# Side-chain preferences of a minibinder against 7,8-dihydroneopterin aldolase

The surface that this minibinder covers on 7,8-dihydroneopterin aldolase from Chloroflexota is formed mainly by a strand rich in aromatic residues, a short polar helix and the adjoining loops. The binder, 87 residues long, meets it with its third and fourth helices. All structures and effects on binding described here are computed estimates, untested by experiment.

Target sequence: MKSKKSDLIFLEGMRFYAFHGNNVEERTSGQPFVVDLEAKIDLLAAGISDNLSDTVSYTHLYKVVKSEMEASPKSLLESVANSIAQKILDSYPIDEIKVRLKKTNPPIKGACLSGAGVEVVRVRTGHQDSAPAKPLLL

Starting binder sequence: GLSVEEEKEETKEELAELLDIIQGLSPEFAEELEAAKDNARKLMQVVYSVAEALAPYLSPSKEEELKRIADRIIERARRIAEAARAQ

Modelled complex:
């Protein structure tokens, strides 16, 4: 199905050194990671107005990603990617976000691969324009 | 091999060399490096970021120099962190 909201802001190839991982060496010595992100948001209004208030700054999105990647280590990449996605959805008027997070040199014995990771898609769970948004409890 | 204290001293010398390279290019990164210099894990993160962010703006010979220094600092910081874990 084609969506009228196929517009997106993207950041590709954001590179970080971080300590996320389930084994001790990953948490102690760290490794490189790459993050890609696509944020679905209608860009028509900003395209007409040329006004920054009608869009979301990719610089601000980068800073969220950097902050989450450099926070205290997590065991699972699913948790890291979820945290990035939820923080962005909570902070900006973005309806749907895709976060792809990978280890570019994963510590898998005997493996020959270019990277391993997760890709999560999250949709803002609040309501479009109704009652004030409340934290999700479930 | 080098002791942890010798690794820390070598790291300080290499960090000073890195700071000389980047001070005129990015005061923000230089400030981050100074803040991280006594924390092996943070140093690995900041040095990696410096090398990845600044390398594209340098001549090939300066890029090679930057990456070589960054790799040495990260390798030493890994050894320092591993030694602290083993204790």
């Amino acid at each position: 199905m084609k969506s009228k909201k196929s517009d997106l802001i993207f950041l590709e190839g954001m590179r970080f050194y971080a300590f996320h991982g389930n084994n001790v060496e990953e948490r102690t010595s760290g490794q490189p990671f790459v993050v890609d992100l696509e944020a679905k948001i209608d860009l028509l209004a900003a395209g007409i107005s040329d006004n920054l208030s009608d869009t979301v700054s990719y610089t601000h999105l980068y800073k969220v990603v950097k902050s989450e990647m450099e926070a205290s280590p997590k065991s699972l990449l699913e948790s890291v990617a979820n945290s990035i996605a939820q923080k962005i959805l909570d902070s900006y008027p973005i309806d749907e976000i895709k976060v792809r997070l990978k280890k570019t040199n994963p510590p898998i014995k005997g493996a020959c691969l270019s990277g391993a990771g997760v890709e999560v898609v999250r949709v803002r769970t609040g309501h479009q324009d109704s009652a004030p948004a409340k934290p999700l409890l479930l | 091999g080098l002791s942890v204290e010798e690794e820390k001293e070598e790291t300080k010398e290499e960090l000073a060399e890195l700071l000389d390279i980047i001070q005129g290019l990015s005061p923000e990164f230089a400030e981050e490096l100074e803040a991280a210099k006594d924390n092996a894990r943070k140093l690995m993160q900041v040095v990696y970021s410096v090398a990845e962010a600044l390398a594209p703006y340098l001549s090939p010979s300066k890029e090679e120099e930057l990456k070589r220094i960054a790799d040495r600092i990260i390798e030493r910081a890994r050894r320092i962190a591993e030694a602290a874990r083993a204790q």

In the starting model, binder helix 3 lays Arg41, Met44, Gln45 and Tyr48 across the target segment from Arg15 to Phe19, while binder Lys42 and Glu52 form salt bridges with target Glu70 and Arg15, respectively. From helix 4, Ile74 and Arg78 reach target Tyr17, and Arg78, Glu82 and Arg85 engage the target stretch from Val24 to Gly30.

Each variant is compared with the template, the best design up to that point. Below, target residues are labelled as such, and all others belong to the binder.

## 1. Arg41→Leu

The Arg41→Leu variant's predicted affinity for the target decreases. On helix 3, arginine rests against target Phe19 and donates a hydrogen bond to the backbone of target Arg27. Leucine preserves the packing but cannot form the bond, and helix 4 also loses contacts with target Val24, Thr28 and Gly30. The polar tip of arginine may therefore help seat the binder.

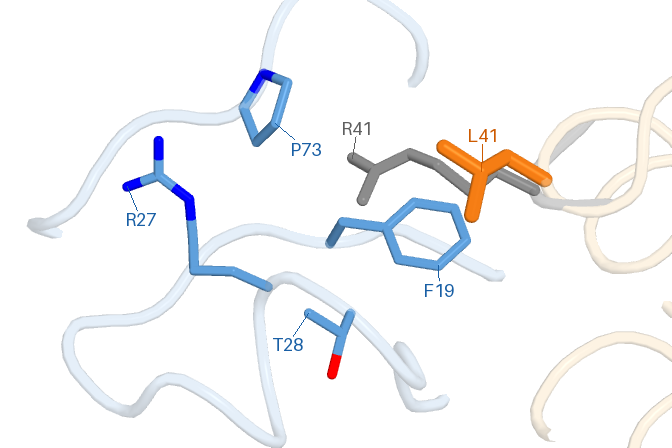
Arg41→Leu, with the old side chain in gray, the new one in orange, and target Phe19, Arg27, Thr28 and Pro73 in blue. Dashes in these pictures mark polar contacts in a single prediction; some don't hold up in repeat predictions, and the text doesn't count them.

## 2. Arg78→Val

According to the model, Arg78→Val likely has little effect on binding. This helix 4 arginine hydrogen-bonds to target Tyr17 and to the backbone of target Ser29 and Gly30. Valine retains only the packing against target Ser29, which suggests that these bonds bring little net benefit in this template. Arg78 is kept.

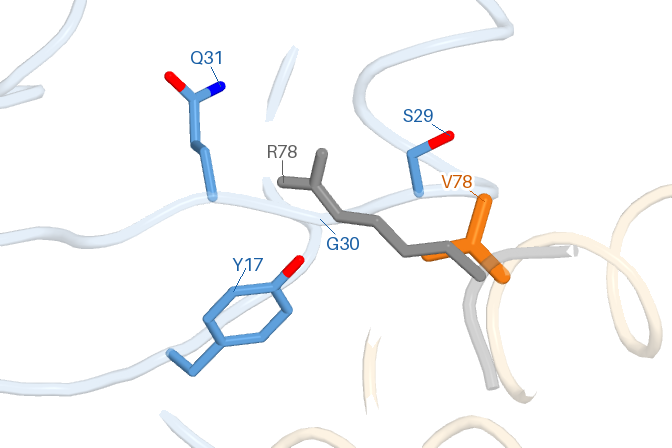
Arg78→Val beside target Tyr17, Ser29, Gly30 and Gln31.

## 3. Tyr48→Ile

In silico, Tyr48→Ile should sharply lower affinity for the target. The tyrosine projects from helix 3 onto target Arg15, Phe16, Tyr17 and Pro32. With isoleucine, the binder cannot be placed reliably on the target, so its new contacts are unknown. A short, branched side chain plausibly fails to cover the area that a flat ring spans.

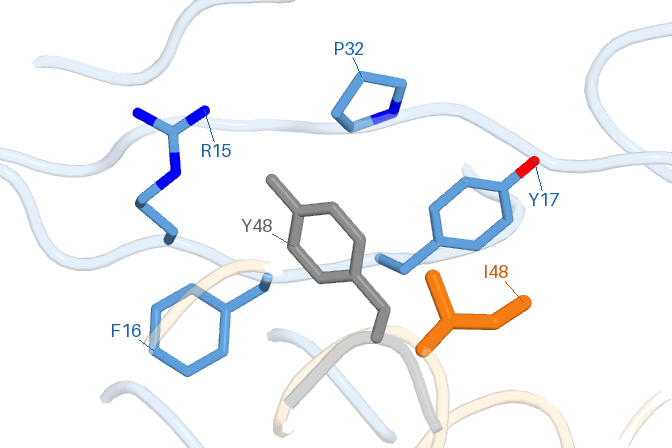
Tyr48→Ile with target Arg15, Phe16, Tyr17 and Pro32.

## 4. Tyr48→Phe

The binder with Tyr48→Phe is expected to bind about as avidly as the template. Phenylalanine lacks the hydroxyl but lies against the same target residues, Arg15, Phe16, Tyr17 and Pro32. Set beside the isoleucine result, this points to the aromatic ring as the useful part of the side chain. The template retains tyrosine.

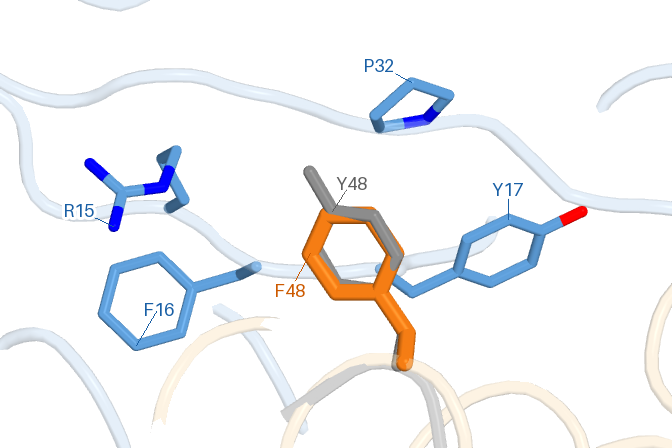
Tyr48→Phe with target Arg15, Phe16, Tyr17 and Pro32.

## 5. Glu82→Arg

When Glu82→Arg is introduced into the template, predicted binding improves. On helix 4, glutamate touches target Thr28 and hydrogen-bonds to target Ser29. Arginine gives up the first contact, keeps the second and adds a salt bridge with target Glu25.

Placing a positive charge near that carboxylate probably accounts for the gain, which comes even though Arg78 loses its bonds to the backbone of target Ser29 and Gly30. This variant becomes the template.

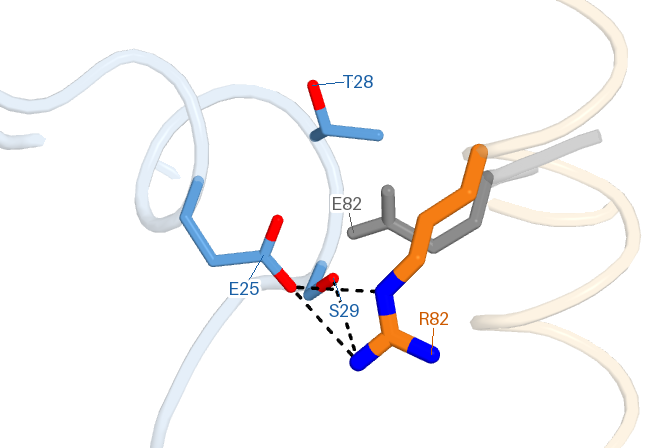
Glu82→Arg near target Glu25, Thr28 and Ser29.

## 6. Met44→Ile

With Met44→Ile built in, the binder is predicted to be a looser partner for the target. From helix 3, methionine reaches the rings of target Tyr17 and Phe19, whereas isoleucine reaches only the former. Gln45 and Ile74 also cease to pack against target Tyr17, although Arg78 regains its bond to the backbone of target Ser29. A long, flexible chain seems to fit this aromatic surface better than one branched near the backbone.

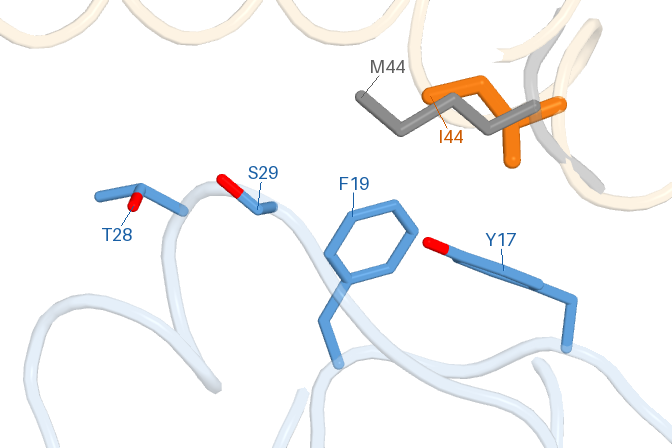
Met44→Ile with target Tyr17, Phe19, Thr28 and Ser29.

## 7. Tyr48→Phe

The Tyr48→Phe variant's computed affinity is maintained, this time on the template carrying Arg82. Either ring covers target Arg15, Phe16, Tyr17 and Pro32, so the hydroxyl again appears dispensable. Removing it brings no clear advantage, and tyrosine stays.

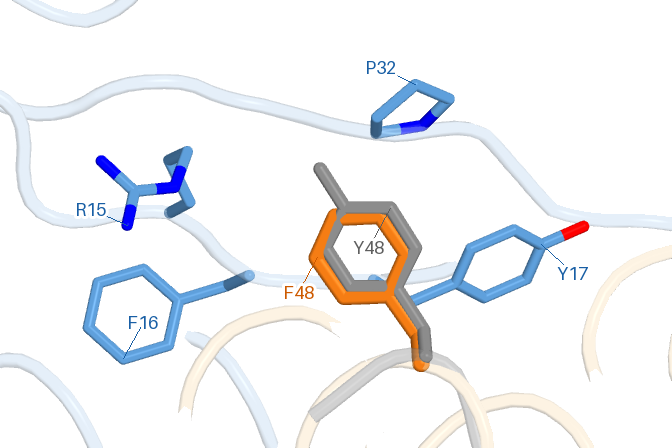
Tyr48→Phe beside target Arg15, Phe16, Tyr17 and Pro32.

## 8. Ala81→Leu

The model indicates that Ala81→Leu likely diminishes binding. This helix 4 alanine only grazes target Thr28, and the larger leucine makes no fuller contact. Elsewhere, Gln45 loses its packing against target Tyr17, while Arg78 gains a bond to the backbone of target Ser29. The added bulk may shift how the helices sit without adding useful contact.

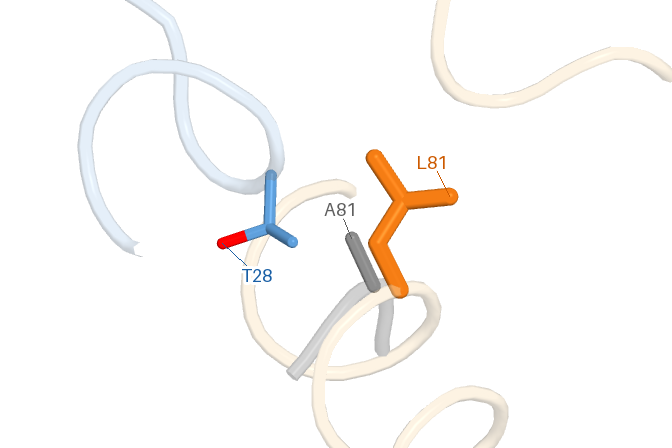
Ala81→Leu next to target Thr28.

## 9. Leu18→Met

In silico, Leu18→Met should not appreciably alter affinity for the target. The position lies on helix 1, and neither side chain touches the target consistently. Arg78 recovers its bond to the backbone of target Ser29 without evident benefit. The result fits a conservative exchange outside the interface, and Leu18 is retained.

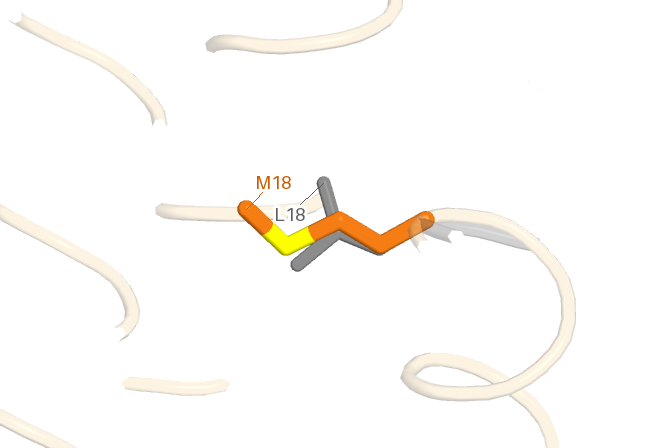
Leu18→Met, with no target residue close enough to be drawn.

## 10. Glu52→Arg

The binder with Glu52→Arg is predicted to bind less avidly than the template. On helix 3, glutamate pairs with target Arg15, and the substitution replaces that salt bridge with positive charges in close proximity. Repulsion is the likely cause of the loss, which a regained bond between Arg78 and the backbone of target Ser29 does not offset.

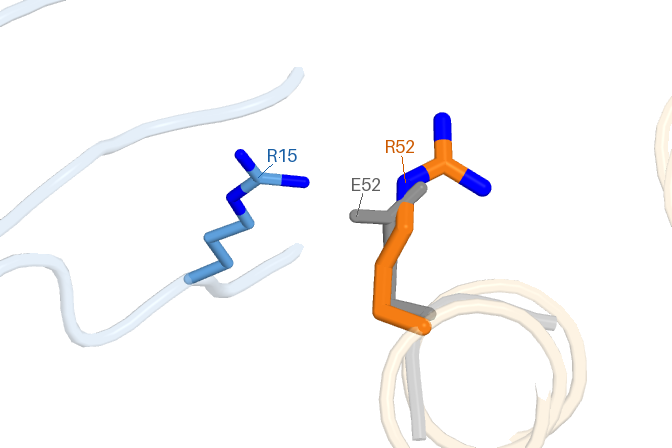
Glu52→Arg next to target Arg15.

## 11. Arg78→Leu

When Arg78→Leu is introduced into the template, modelled binding is greatly weakened. Leucine stays against target Ser29 but cannot hydrogen-bond to target Tyr17, and Ile74 loses contact with that same ring.

Valine also lacked the bond and was tolerated, albeit before Arg82 was adopted, so the bond alone is an unlikely explanation. Leucine may disturb packing around target Tyr17, but the contacts do not account for so large a drop.

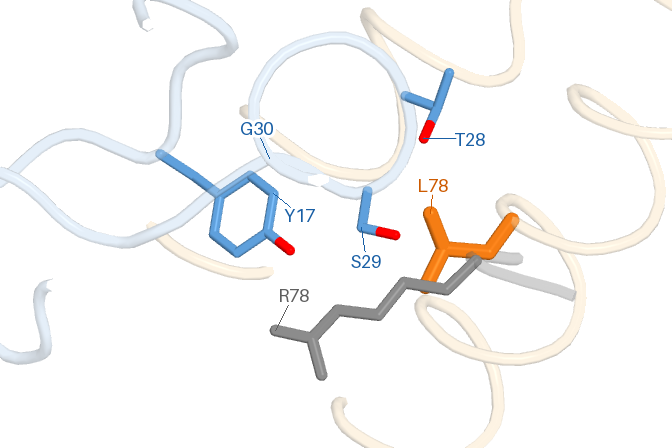
Arg78→Leu with target Tyr17, Thr28, Ser29 and Gly30.

## 12. Lys42→His

If Lys42→His is engineered into the binder, the target is expected to find it an essentially unchanged partner. Although this helix 3 lysine forms a salt bridge with target Glu70 in the starting model, it only brushes that residue in the current template. Histidine makes no persistent contact, and there is apparently little to lose. Lys42 remains.

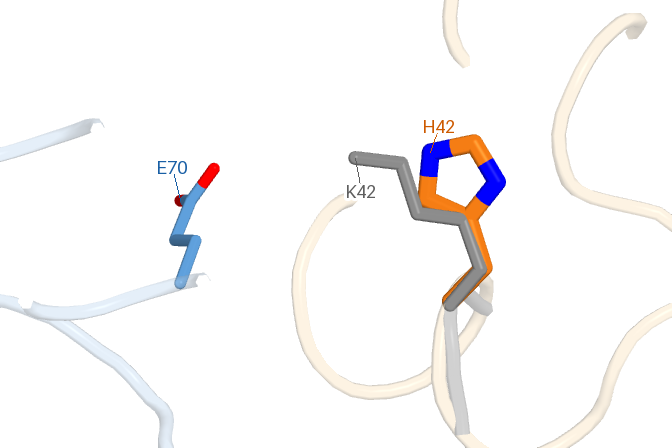
Lys42→His near target Glu70.

## 13. Arg78→Asp

The Arg78→Asp variant's predicted affinity for the target falls. Aspartate keeps contact with target Ser29 and forms a hydrogen bond to it, but the bond to target Tyr17 disappears, as does the packing of Gln45 against that ring. One possible reason for the decline is that a short carboxylate is costly to strip of water and poorly suited to the nearby backbone carbonyls of the target.

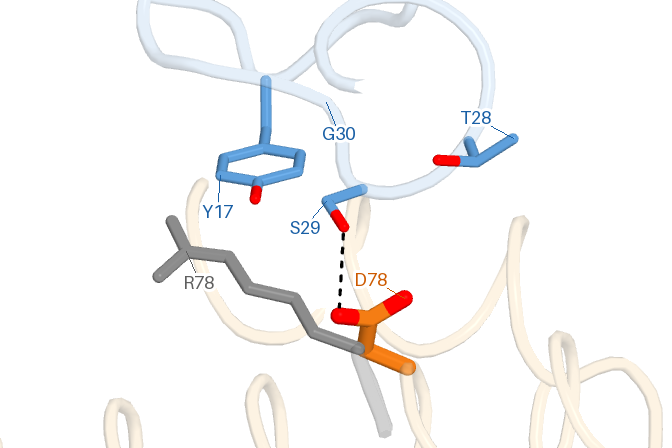
Arg78→Asp with target Tyr17, Thr28, Ser29 and Gly30.

## 14. Arg41→Phe

Judging from the model, Arg41→Phe likely diminishes binding. Phenylalanine maintains contact with target Phe19 and extends to target Thr28, while Arg78 gains a bond to the backbone of target Ser29. Like leucine, however, the ring cannot hydrogen-bond to the backbone of target Arg27. That shared loss suggests that additional nonpolar contact is an inadequate replacement for the polar end of Arg41.

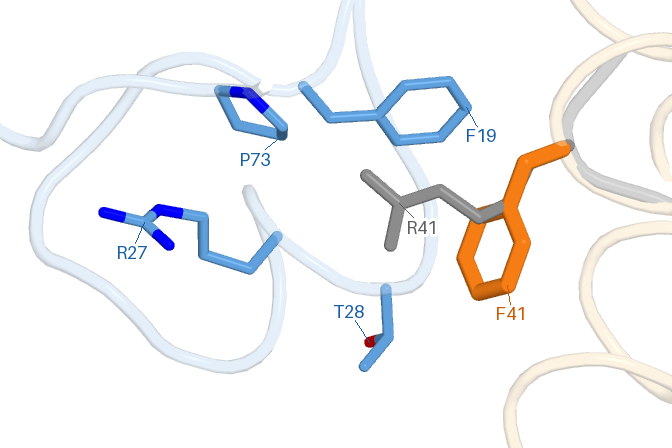
Arg41→Phe with target Phe19, Arg27, Thr28 and Pro73.

## 15. Arg78→Lys

In silico, Arg78→Lys should leave affinity about where it is. Lysine remains against target Ser29 without bonding to target Tyr17, and Gln45 loses its packing on that ring. Aspartate incurs the same losses yet fares worse, which implicates its charge or short polar side chain more than the missing contacts. The template keeps Arg78.

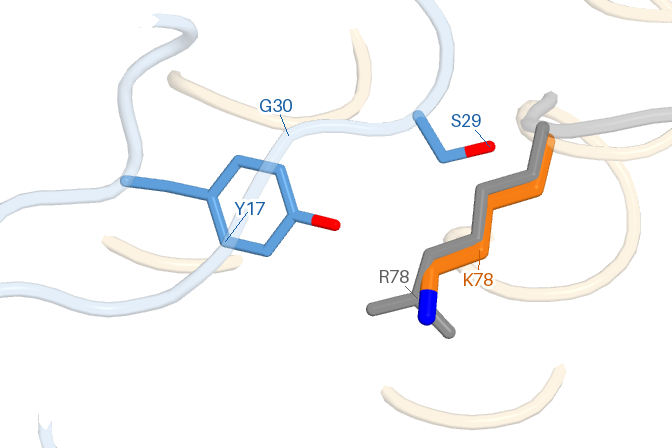
Arg78→Lys beside target Tyr17, Ser29 and Gly30.

## 16. Glu52→Val

The binder with Glu52→Val is predicted to bind more avidly than the template. The salt bridge with target Arg15 gives way to packing against the same residue.

An exposed ion pair often contributes little, because both partners are already well solvated by water. Valine may do better by covering the hydrocarbon portion of target Arg15, without the repulsion that arginine brings to position 52. This variant, which also carries Arg82, becomes the template.

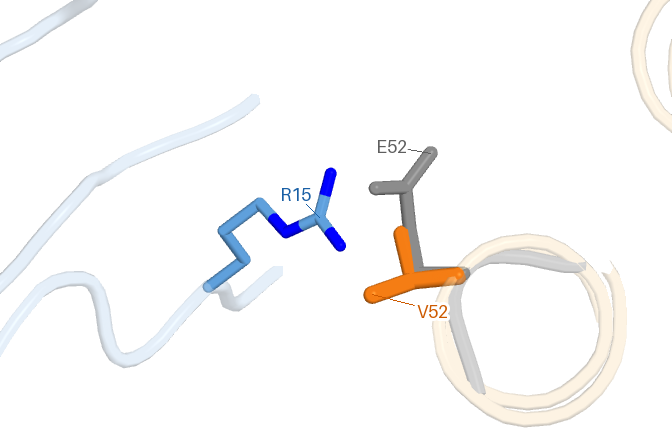
Glu52→Val next to target Arg15.

## 17. Met44→Ile

When Met44→Ile is introduced into the template carrying Val52 and Arg82, predicted binding is weakened. Isoleucine again touches target Tyr17 but misses target Phe19. Gln45 also stops packing against target Tyr17, and Arg85 loses its hydrogen bond to target Thr28. The same outcome on a different template supports the inference that the reach of methionine matters.

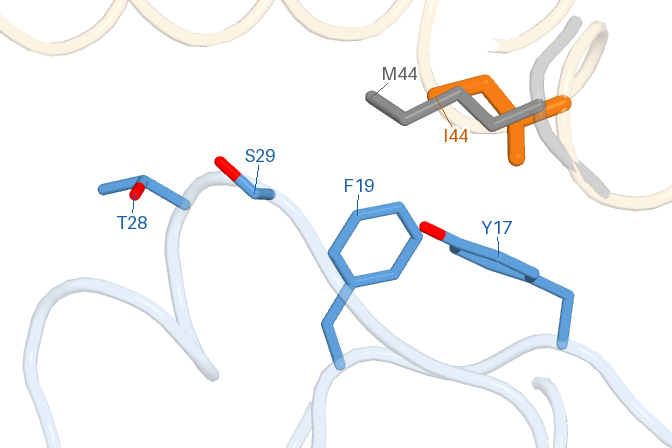
Met44→Ile beside target Tyr17, Phe19, Thr28 and Ser29.

## 18. Ala81→Leu

With Ala81→Leu engineered into this template, the target is expected to find the binder a looser partner. Leucine, like alanine, makes only marginal contact with target Thr28, and Arg85 loses its hydrogen bond to that residue. The lost contact differs from the one in variant 8, so the mechanism is uncertain, although both results are consistent with bulk unsettling the interface.

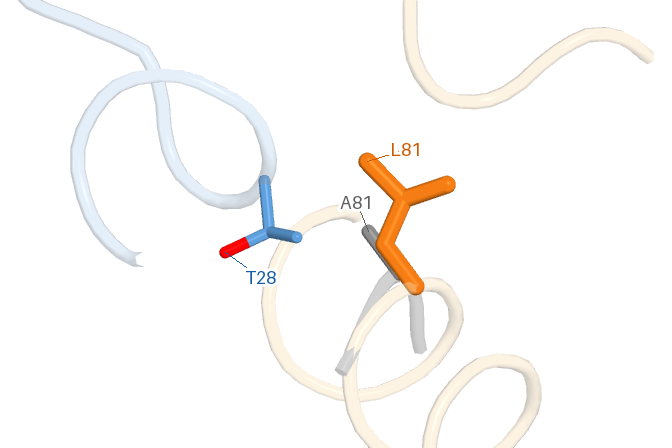
Ala81→Leu beside target Thr28.

## The final design and what the target favors

The best design overall is variant 16, which carries Glu52→Val + Glu82→Arg. It is predicted to bind far better than the starting design, and its interface is modelled with confidence.

Final binder sequence: GLSVEEEKEETKEELAELLDIIQGLSPEFAEELEAAKDNARKLMQVVYSVAVALAPYLSPSKEEELKRIADRIIERARRIARAARAQ

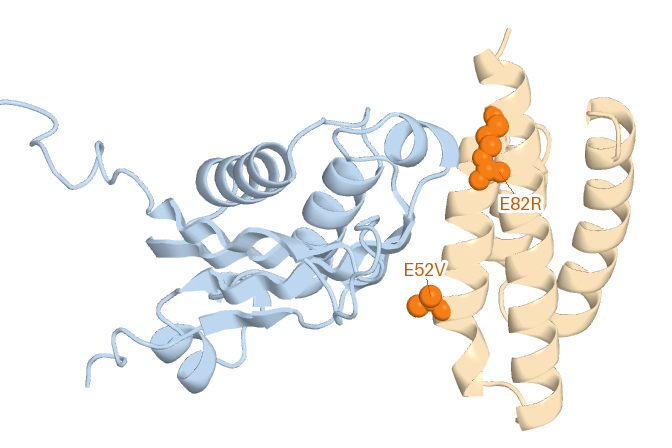
The final complex, with the target in pale blue, the binder in pale orange, and the substituted side chains Val52 and Arg82 as orange spheres.

On helix 3, the predictions favor side chains that cover the target's aromatic strand broadly. Position 48 calls for a ring, either tyrosine or phenylalanine, and position 44 for a flexible methionine spanning target Tyr17 and Phe19. Arginine suits position 41, where it combines packing with a hydrogen bond to the target backbone. At position 52, valine against target Arg15 is preferred to either charged residue examined.

On helix 4, they favor arginine at position 82, opposite target Glu25, and a small residue at position 81. Position 78 accepts arginine or lysine, as well as valine in the starting background. Ile74 and Arg85 complete the modelled interface together with Gln45 of helix 3, although no substitution tests these positions.

The predictions weigh most heavily against isoleucine at position 48 and leucine at 78. They also disfavor leucine or phenylalanine at 41, isoleucine at 44, aspartate at 78, the bulk of leucine at 81, and a positive charge at 52 facing target Arg15.